# Designing a minibinder for human BolA-like protein 3

The target is human BolA-like protein 3: MAAWSPAAAAPLLRGIRGLPLHHRMFATQTEGELRVTQILKEKFPRATAIKVTDISGGCGAMYEIKIESEEFKEKRTVQQHQMVNQALKEEIKEMHGLRIFTSVPKR

The starting binder is: MKFLLDLLEPTDGEDVSIIIKVLSKKEALEVLKKLIKRFPDGYNYEVEYDKDNNILDFYAYKDQ

The two are predicted to dock like this:
């Protein structure tokens, strides 16, 4: 009974310098998920939670976005979604589609 | 497209925006009709189409 060997699938990152993320990035995020997340953090600096999921099997074609931000307070849900749409307006042109969910922090 | 069909599964009780890049206004209308048929009764919709970028913006919500 041969043991499973993960060595053939080991990911190898170049440029080890300044890469503490090598171990911290085992959270299975794709590069596209990270890029969209970074943009949302920049556009919504008071966001309390951001989750971007590639729902196209990792191809970067379709995303689901869940974002909780204080910037959404006292706005109707459609206005909250439009703020996200506007924040990602250029990125959406490179996607096939996305779906957006928003929430207001409980605090 | 199979990816679009997976996006058409509503999360019961939540408002959602679905934004889809299409090839033309004709395709936008076809996709819109499919989206509406997939949502259960009780949802309302607001729809916008950006003809310059061929982007369909579909907002589905309950209780207005």
């Amino acid at each position: 009974m041969a043991a499973w060997s993960p060595a053939a699938a080991a990911p190898l990152l170049r440029g080890i310098r300044g890469l503490p993320l090598h171990h911290r990035m085992f959270a299975t995020q794709t590069e596209g998920e990270l890029r969209v997340t970074q943009i949302l953090k920049e556009k919504f600096p008071r966001a309390t939670a951001i989750k971007v999921t590639d729902i196209s099997g990792g191809c970067g074609a379709m995303y689901e976005i869940k974002i909780e931000s204080e910037e959404f307070k006292e706005k109707r849900t459609v206005q909250q979604h439009q703020m996200v749409n506007q924040a990602l307006k250029e990125e959406i042109k490179e996607m096939h589609g996305l779906r957006i969910f928003t929430s207001v922090p409980k605090r | 497209m199979k990816f679009l069909l997976d996006l058409l599964e509503p999360t019961d009780g939540e408002d959602v925006s679905i934004i889809i890049k299409v090839l033309s206004k004709k395709e936008a209308l076809e996709v819109l009709k499919k989206l509406i048929k997939r949502f259960p009764d009780g949802y309302n919709y607001e729809v916008e189409y950006d003809k310059d970028n061929n982007i369909l913006d579909f907002y589905a919500y309950k209780d207005q």

Structures and binding outcomes alike are computer predictions, not measurements.

## The binder's strands

The first candidate carries p.Ile20Leu in the binder's first strand, where Ile20 only grazes target His96 and Gly97. It comes out slightly ahead in the prediction and becomes the parent sequence, the best design so far, on which further substitutions are made. Leu20 keeps both light contacts and brushes target Met62, while binder Val16 gains contact with target Arg99. The differently branched side chain may settle the strand a little better.

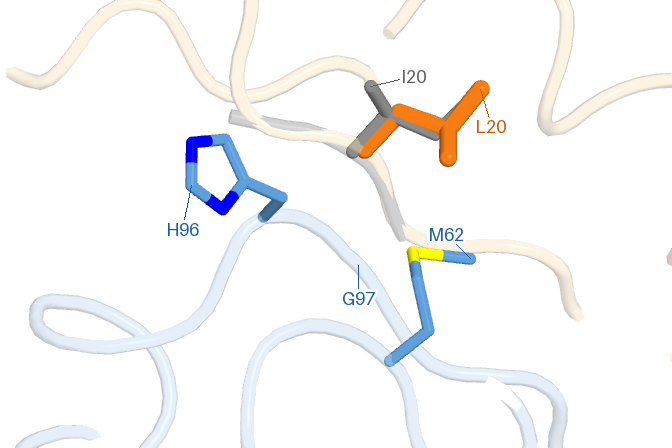
The p.Ile20Leu site, with the old side chain in gray, the new one in orange, and target Met62, His96 and Gly97 in blue. The close-ups each come from a single predicted structure, whose polar contacts are dashed; a bond that most other predictions lack is treated as absent in the text.

The next candidate combines p.Met1Thr, p.Lys21Phe and p.Ile55Phe. In the binder, Met1 has no steady partner, Ile55 skims target Ile92, and Lys21 lies against target Lys93 and His96, hydrogen bonding to the backbone of each. The prediction is about level, so the parent sequence stays. Phe21 keeps only the His96 interactions, Phe55 rests more fully on target Ile92, and Thr1 remains unengaged. Gains and losses may cancel.

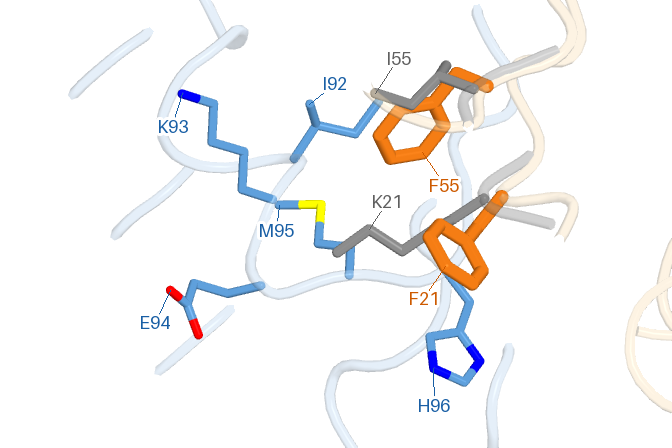
Substitutions p.Lys21Phe and p.Ile55Phe beside target residues Ile92 through His96.

In the second strand, p.Glu48Asn replaces a glutamate that just reaches target Gln82. This candidate comes out about even and is set aside. The shorter Asn48 has no steady target contact, suggesting that the original touch contributes little.

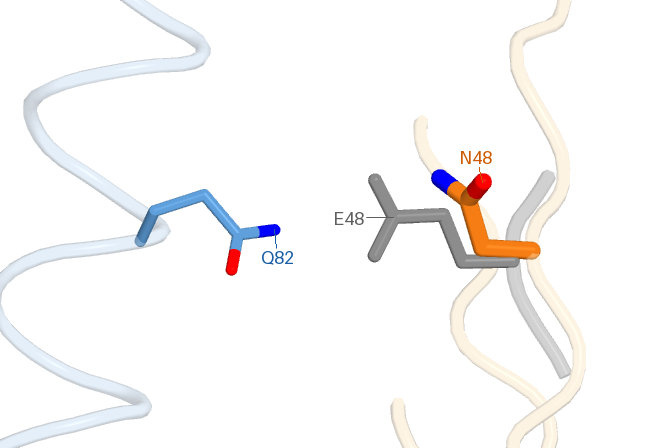
The p.Glu48Asn site with target Gln82.

## The first helix

Binder Leu7 leans on target Ile55, and its backbone hydrogen bonds to target Arg99. With p.Leu7Asp, the candidate falls far behind in the prediction and is dropped. Asp7 forms a salt bridge with target Arg99, but binder Leu4 and Leu8 both lose contact with target Met62. A charge here probably pulls the helix out of its hydrophobic seat, at a cost the salt bridge cannot repay.

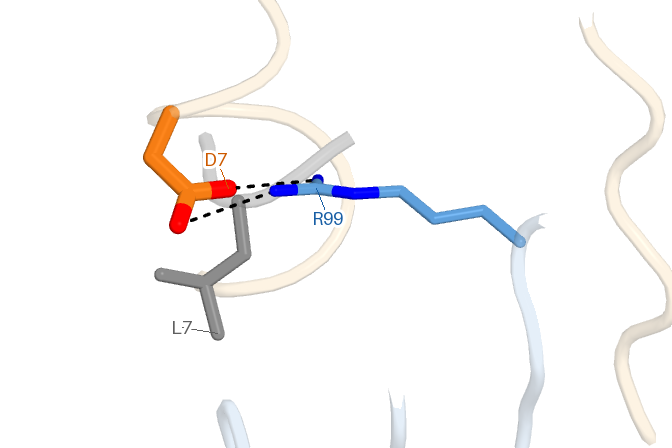
Substitution p.Leu7Asp near target Arg99, with the old binder laid onto the new pose.

Another candidate changes the same leucine through p.Leu7Ala. It ties, roughly, with the parent sequence, which is retained. Ala7 still meets target Ile55, though the backbone bond to target Arg99 is gone. Since neither that bond nor leucine's bulk seems essential, aspartate's charge or its poor fit in a helix is the likelier problem.

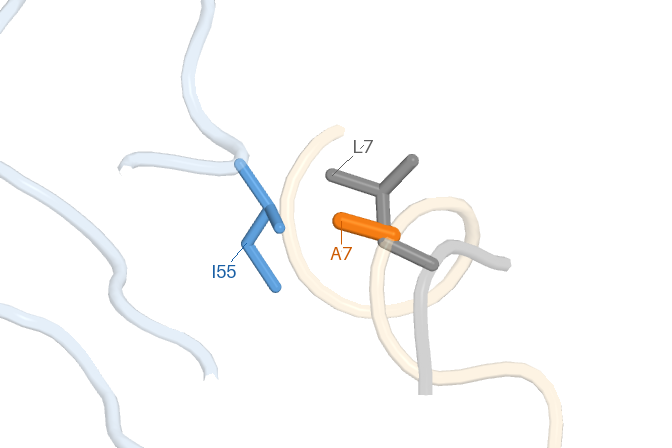
The p.Leu7Ala site next to target Ile55.

## The paired strand and its neighbors

The substitution p.Lys21Tyr alters the binder lysine that contacts target His96 and donates a side-chain hydrogen bond to the backbone of target Lys93. The prediction puts it behind, and it is not kept. Tyr21 touches both residues and preserves the backbone pairing with His96, but loses the bond to Lys93. Binder Ile19 also loses packing with target Leu98, and binder Asp57 its bond to target Asn85. The lysine may help anchor this end of the strand; if so, the other substitutions may have offset its loss in the earlier Phe21 candidate.

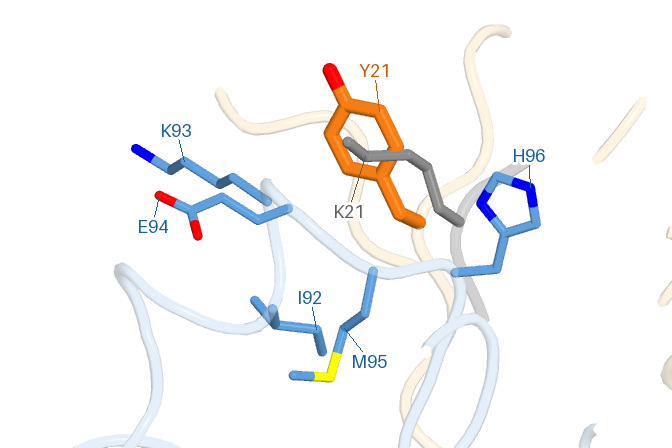
Substitution p.Lys21Tyr alongside target residues Ile92 through His96.

Next, p.Lys21Tyr returns with p.Val16Met and p.Asp57Tyr. Binder Val16 sits against target Arg99 and Phe101, and binder Asp57 hydrogen bonds to target Asn85. This combination also comes out behind, leaving the parent sequence unchanged. Met16 keeps valine's partners, Tyr57 trades the hydrogen bond for packing, and Tyr21 again lacks the bond to target Lys93. Tyr21 alone could account for the setback, so the other two cannot be judged.

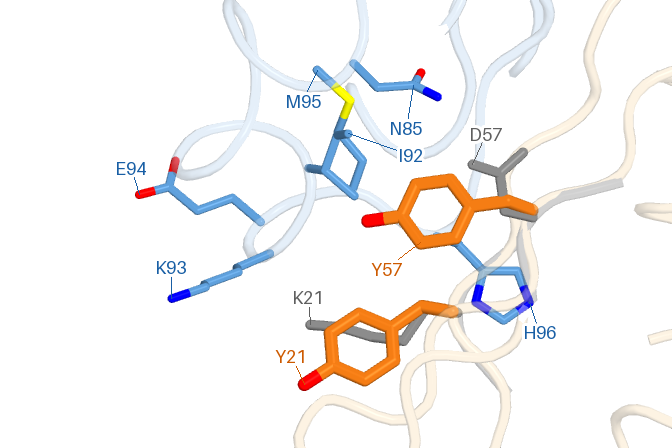
Substitutions p.Lys21Tyr and p.Asp57Tyr with target Asn85 and Ile92 through His96.

Binder Ser17 touches and hydrogen bonds to target His81 while pairing, backbone to backbone, with target Ile100. The candidate bearing p.Ser17Glu trails in the prediction and is discarded. Glu17 keeps the pairing and reaches target Asn85 with a hydrogen bond, but binder Ile19 and Asp57 lose their own contacts with that asparagine. The long, charged side chain seems to compete with its neighbors.

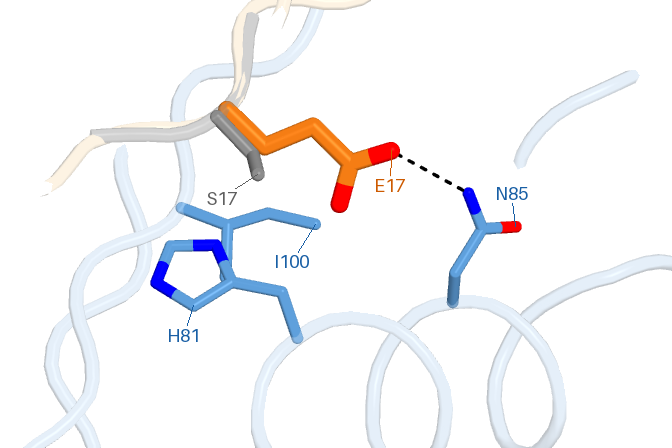
The p.Ser17Glu site among target His81, Asn85 and Ile100.

At the same position, p.Ser17Ala removes the hydroxyl that bonds to target His81. The candidate comes out ahead and becomes the parent sequence. Ala17 nestles against target His81 and Ile100 with the backbone pairing intact. Elsewhere, binder Glu46 gains a salt bridge with target Arg76, and binder Glu48 a hydrogen bond to target Gln82. A methyl group probably suits this tight spot because a buried hydroxyl must give up its bonds to water.

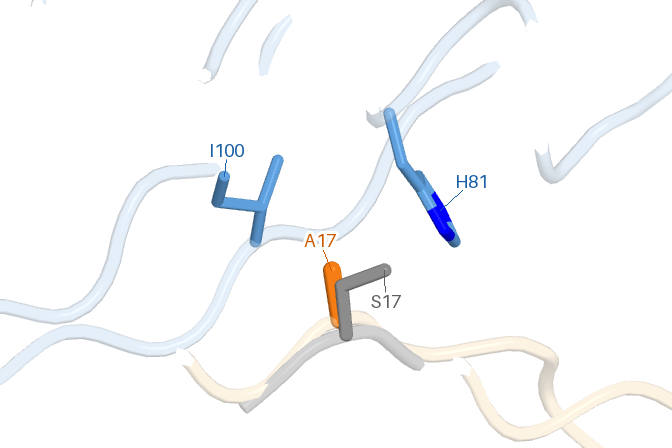
Substitution p.Ser17Ala with target His81 and Ile100.

## The helix face and the strand's center

In the first helix, p.Leu4His replaces a leucine resting on target Met62. The prediction hardly moves, and the substitution is not adopted. His4 has no steady partner, and binder Leu7 also loses touch with target Met62, while binder Met1 finds target His96. Leu4's contact appears dispensable, perhaps because the helix can settle in more than one way.

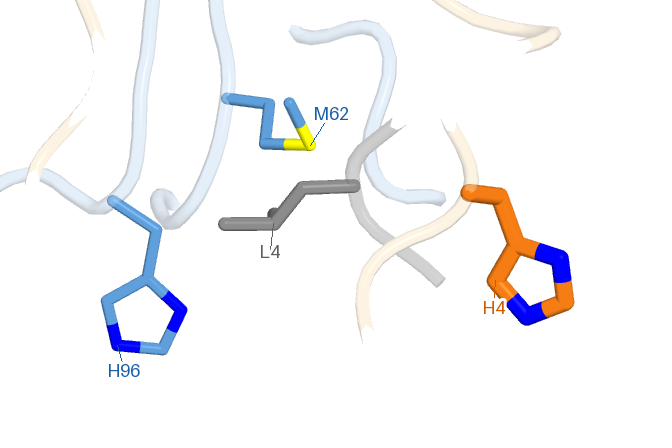
The p.Leu4His site near target Met62 and His96.

With p.Ala17Thr, a branched, hydroxyl-bearing side chain replaces the alanine lying against target His81 and Ile100. This candidate lands behind, so Ala17 stays. Thr17 restores hydrogen bonding to His81, yet the salt bridge between binder Glu46 and target Arg76 disappears. Taken with serine and glutamate, this suggests that being small and nonpolar matters more here than offering a hydrogen bond.

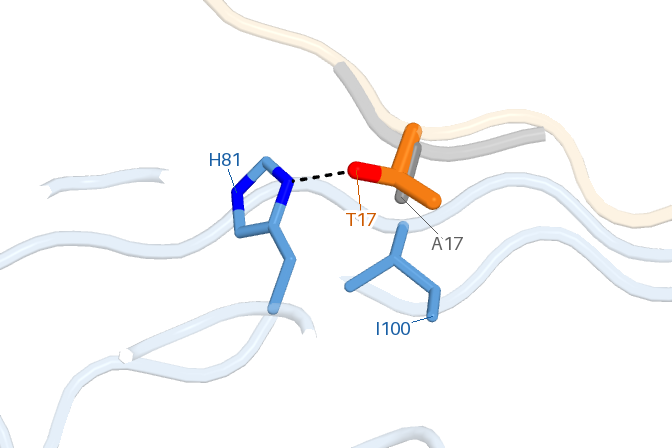
Substitution p.Ala17Thr beside target His81 and Ile100.

Binder Phe3 has no steady contact with the target, and p.Phe3Tyr adds a hydroxyl to its ring. The candidate edges slightly ahead in the prediction and is carried forward. Tyr3 has no steady contact either, although binder Lys21 gains a hydrogen bond to the backbone of target Met95. Contacts at the substituted position do not explain the gain.

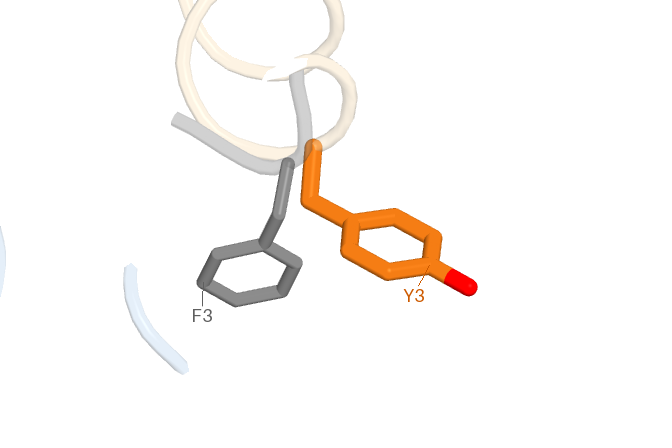
The p.Phe3Tyr site, with no target residue close enough to be drawn.

## Around the loop after the first helix

One candidate brings together p.Glu9Pro, p.Thr11Leu and p.Asp57Ser. In the binder loop, Glu9 bonds through its backbone to target Arg99 and Thr11 touches target Phe101; in the third strand, Asp57 bonds to target Asn85. The result is about level, and none is kept. Pro9 meets target Phe101 as Leu11 leaves it, and Ser57 preserves the bond to target Asn85. Exchanging similar contacts may explain the tie.

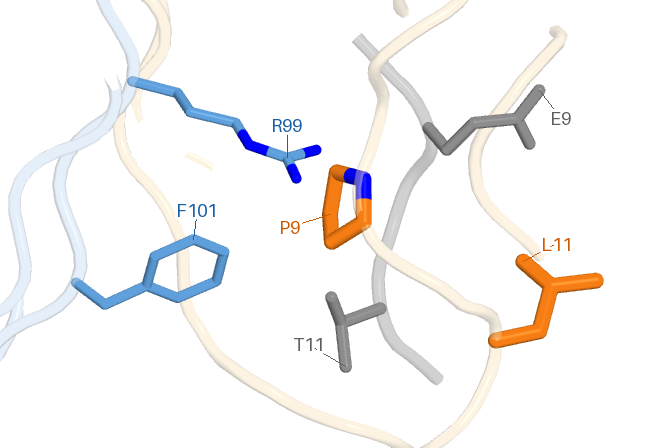
Substitutions p.Glu9Pro and p.Thr11Leu with target Arg99 and Phe101.

The following candidate carries p.Leu8Glu, p.Lys21Phe and p.Asp57Thr. Binder Leu8 lies against target Met62 and Arg99, binder Lys21 bonds to the backbones of target Lys93 and Met95, and binder Asp57 bonds to target Asn85. It comes out far behind in the prediction and is dropped. Glu8 only skims Arg99, Phe21 loses both side-chain bonds, and Thr57 scarcely reaches Asn85. Charge on the helix's hydrophobic face is a plausible cause, echoing Asp7, but the three effects cannot be separated.

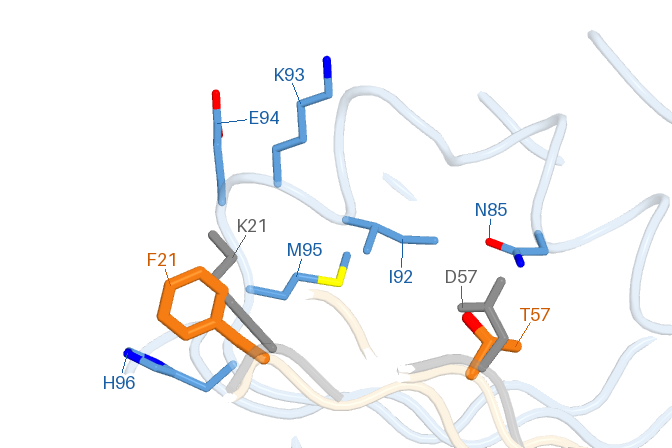
Substitutions p.Lys21Phe and p.Asp57Thr near target Asn85 and Ile92 through His96.

Where the helix runs into the loop, p.Asp6Pro, p.Glu9Lys and p.Pro10Gly arrive together. Of the old residues, only Glu9 has a steady contact, its backbone bond to target Arg99. The prediction places this candidate ahead, and all three enter the parent sequence. Pro6 sits against target Met62, and both Pro6 and Lys9 make backbone bonds to Arg99, while Gly10 brushes target Phe101. Binder Tyr3 now engages target Met62 and His96 in place of binder Leu4, adding a hydrogen bond to the histidine. Moving the proline and adding a flexible glycine may reseat the segment, though no single substitution can be credited.

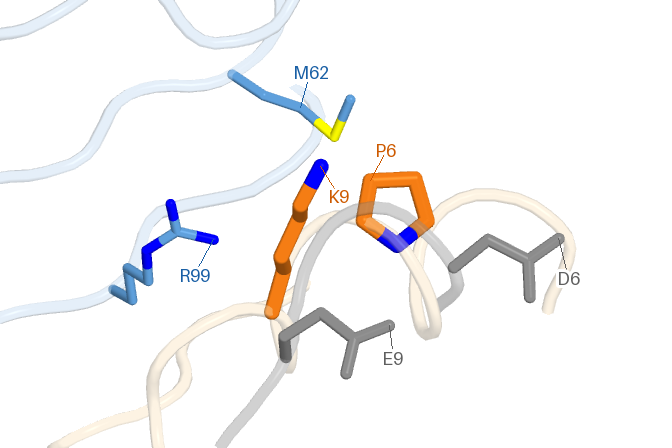
Substitutions p.Asp6Pro and p.Glu9Lys with target Met62 and Arg99.

Just before the first strand, p.Asp15Gly removes a side chain that rests on target Thr77. The candidate comes out far behind, and Asp15 is retained. Gly15 makes only faint contact with target His81, Ile100 and Phe101. Farther away, binder Tyr3 loses target His96 and binder Pro6 loses target Met62. Glycine's freedom may loosen the loop that positions the helix.

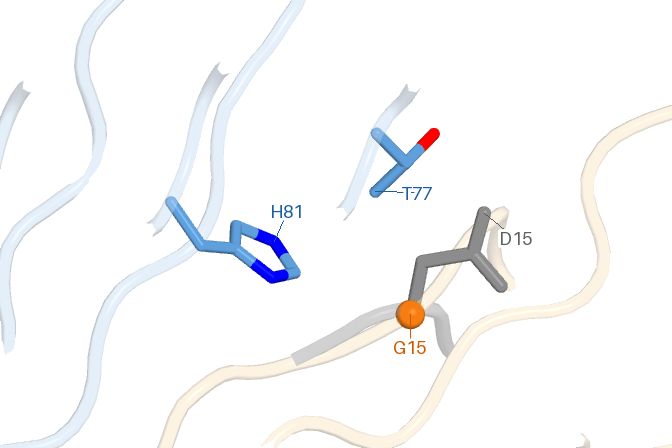
The p.Asp15Gly site beside target Thr77 and His81.

## The whole interface

The best design carries p.Phe3Tyr, p.Asp6Pro, p.Glu9Lys, p.Pro10Gly, p.Ser17Ala and p.Ile20Leu. It comes out far ahead of the starting binder in the prediction, with a confidently modelled interface.

Its sequence is: MKYLLPLLKGTDGEDVAIILKVLSKKEALEVLKKLIKRFPDGYNYEVEYDKDNNILDFYAYKDQ

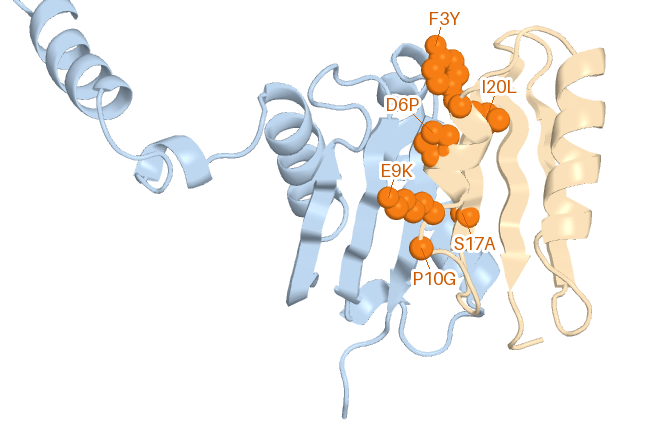
The final complex, with the target in pale blue, the binder in pale orange, and side chains that differ from the start as orange spheres.

The predictions favor a binder strand that pairs with the backbone of target His96, Leu98 and Ile100. Along it, they prefer a small, nonpolar Ala17 facing target His81, and a Lys21 that can bond to the backbone of target Lys93 and Met95, with a slight preference for Leu20. Hydrophobic binder Ile19 against target Ile92 and Leu98, and aromatic binder Tyr59 and Tyr61 against target Val78, also carry contacts but are untested. Binder position 57 offers target Asn85 a hydrogen bond as either aspartate or serine.

Beside the strand, the predictions favor an uncharged helix face, with binder Tyr3, Pro6 and Leu7 covering target Met62, and Asp15 kept against target Thr77. They argue against aspartate at binder position 7, glycine at 15, larger polar residues at 17, tyrosine at 21 and, less certainly, glutamate at 8. A new salt bridge or hydrogen bond is not expected to improve binding when it displaces the contacts around it.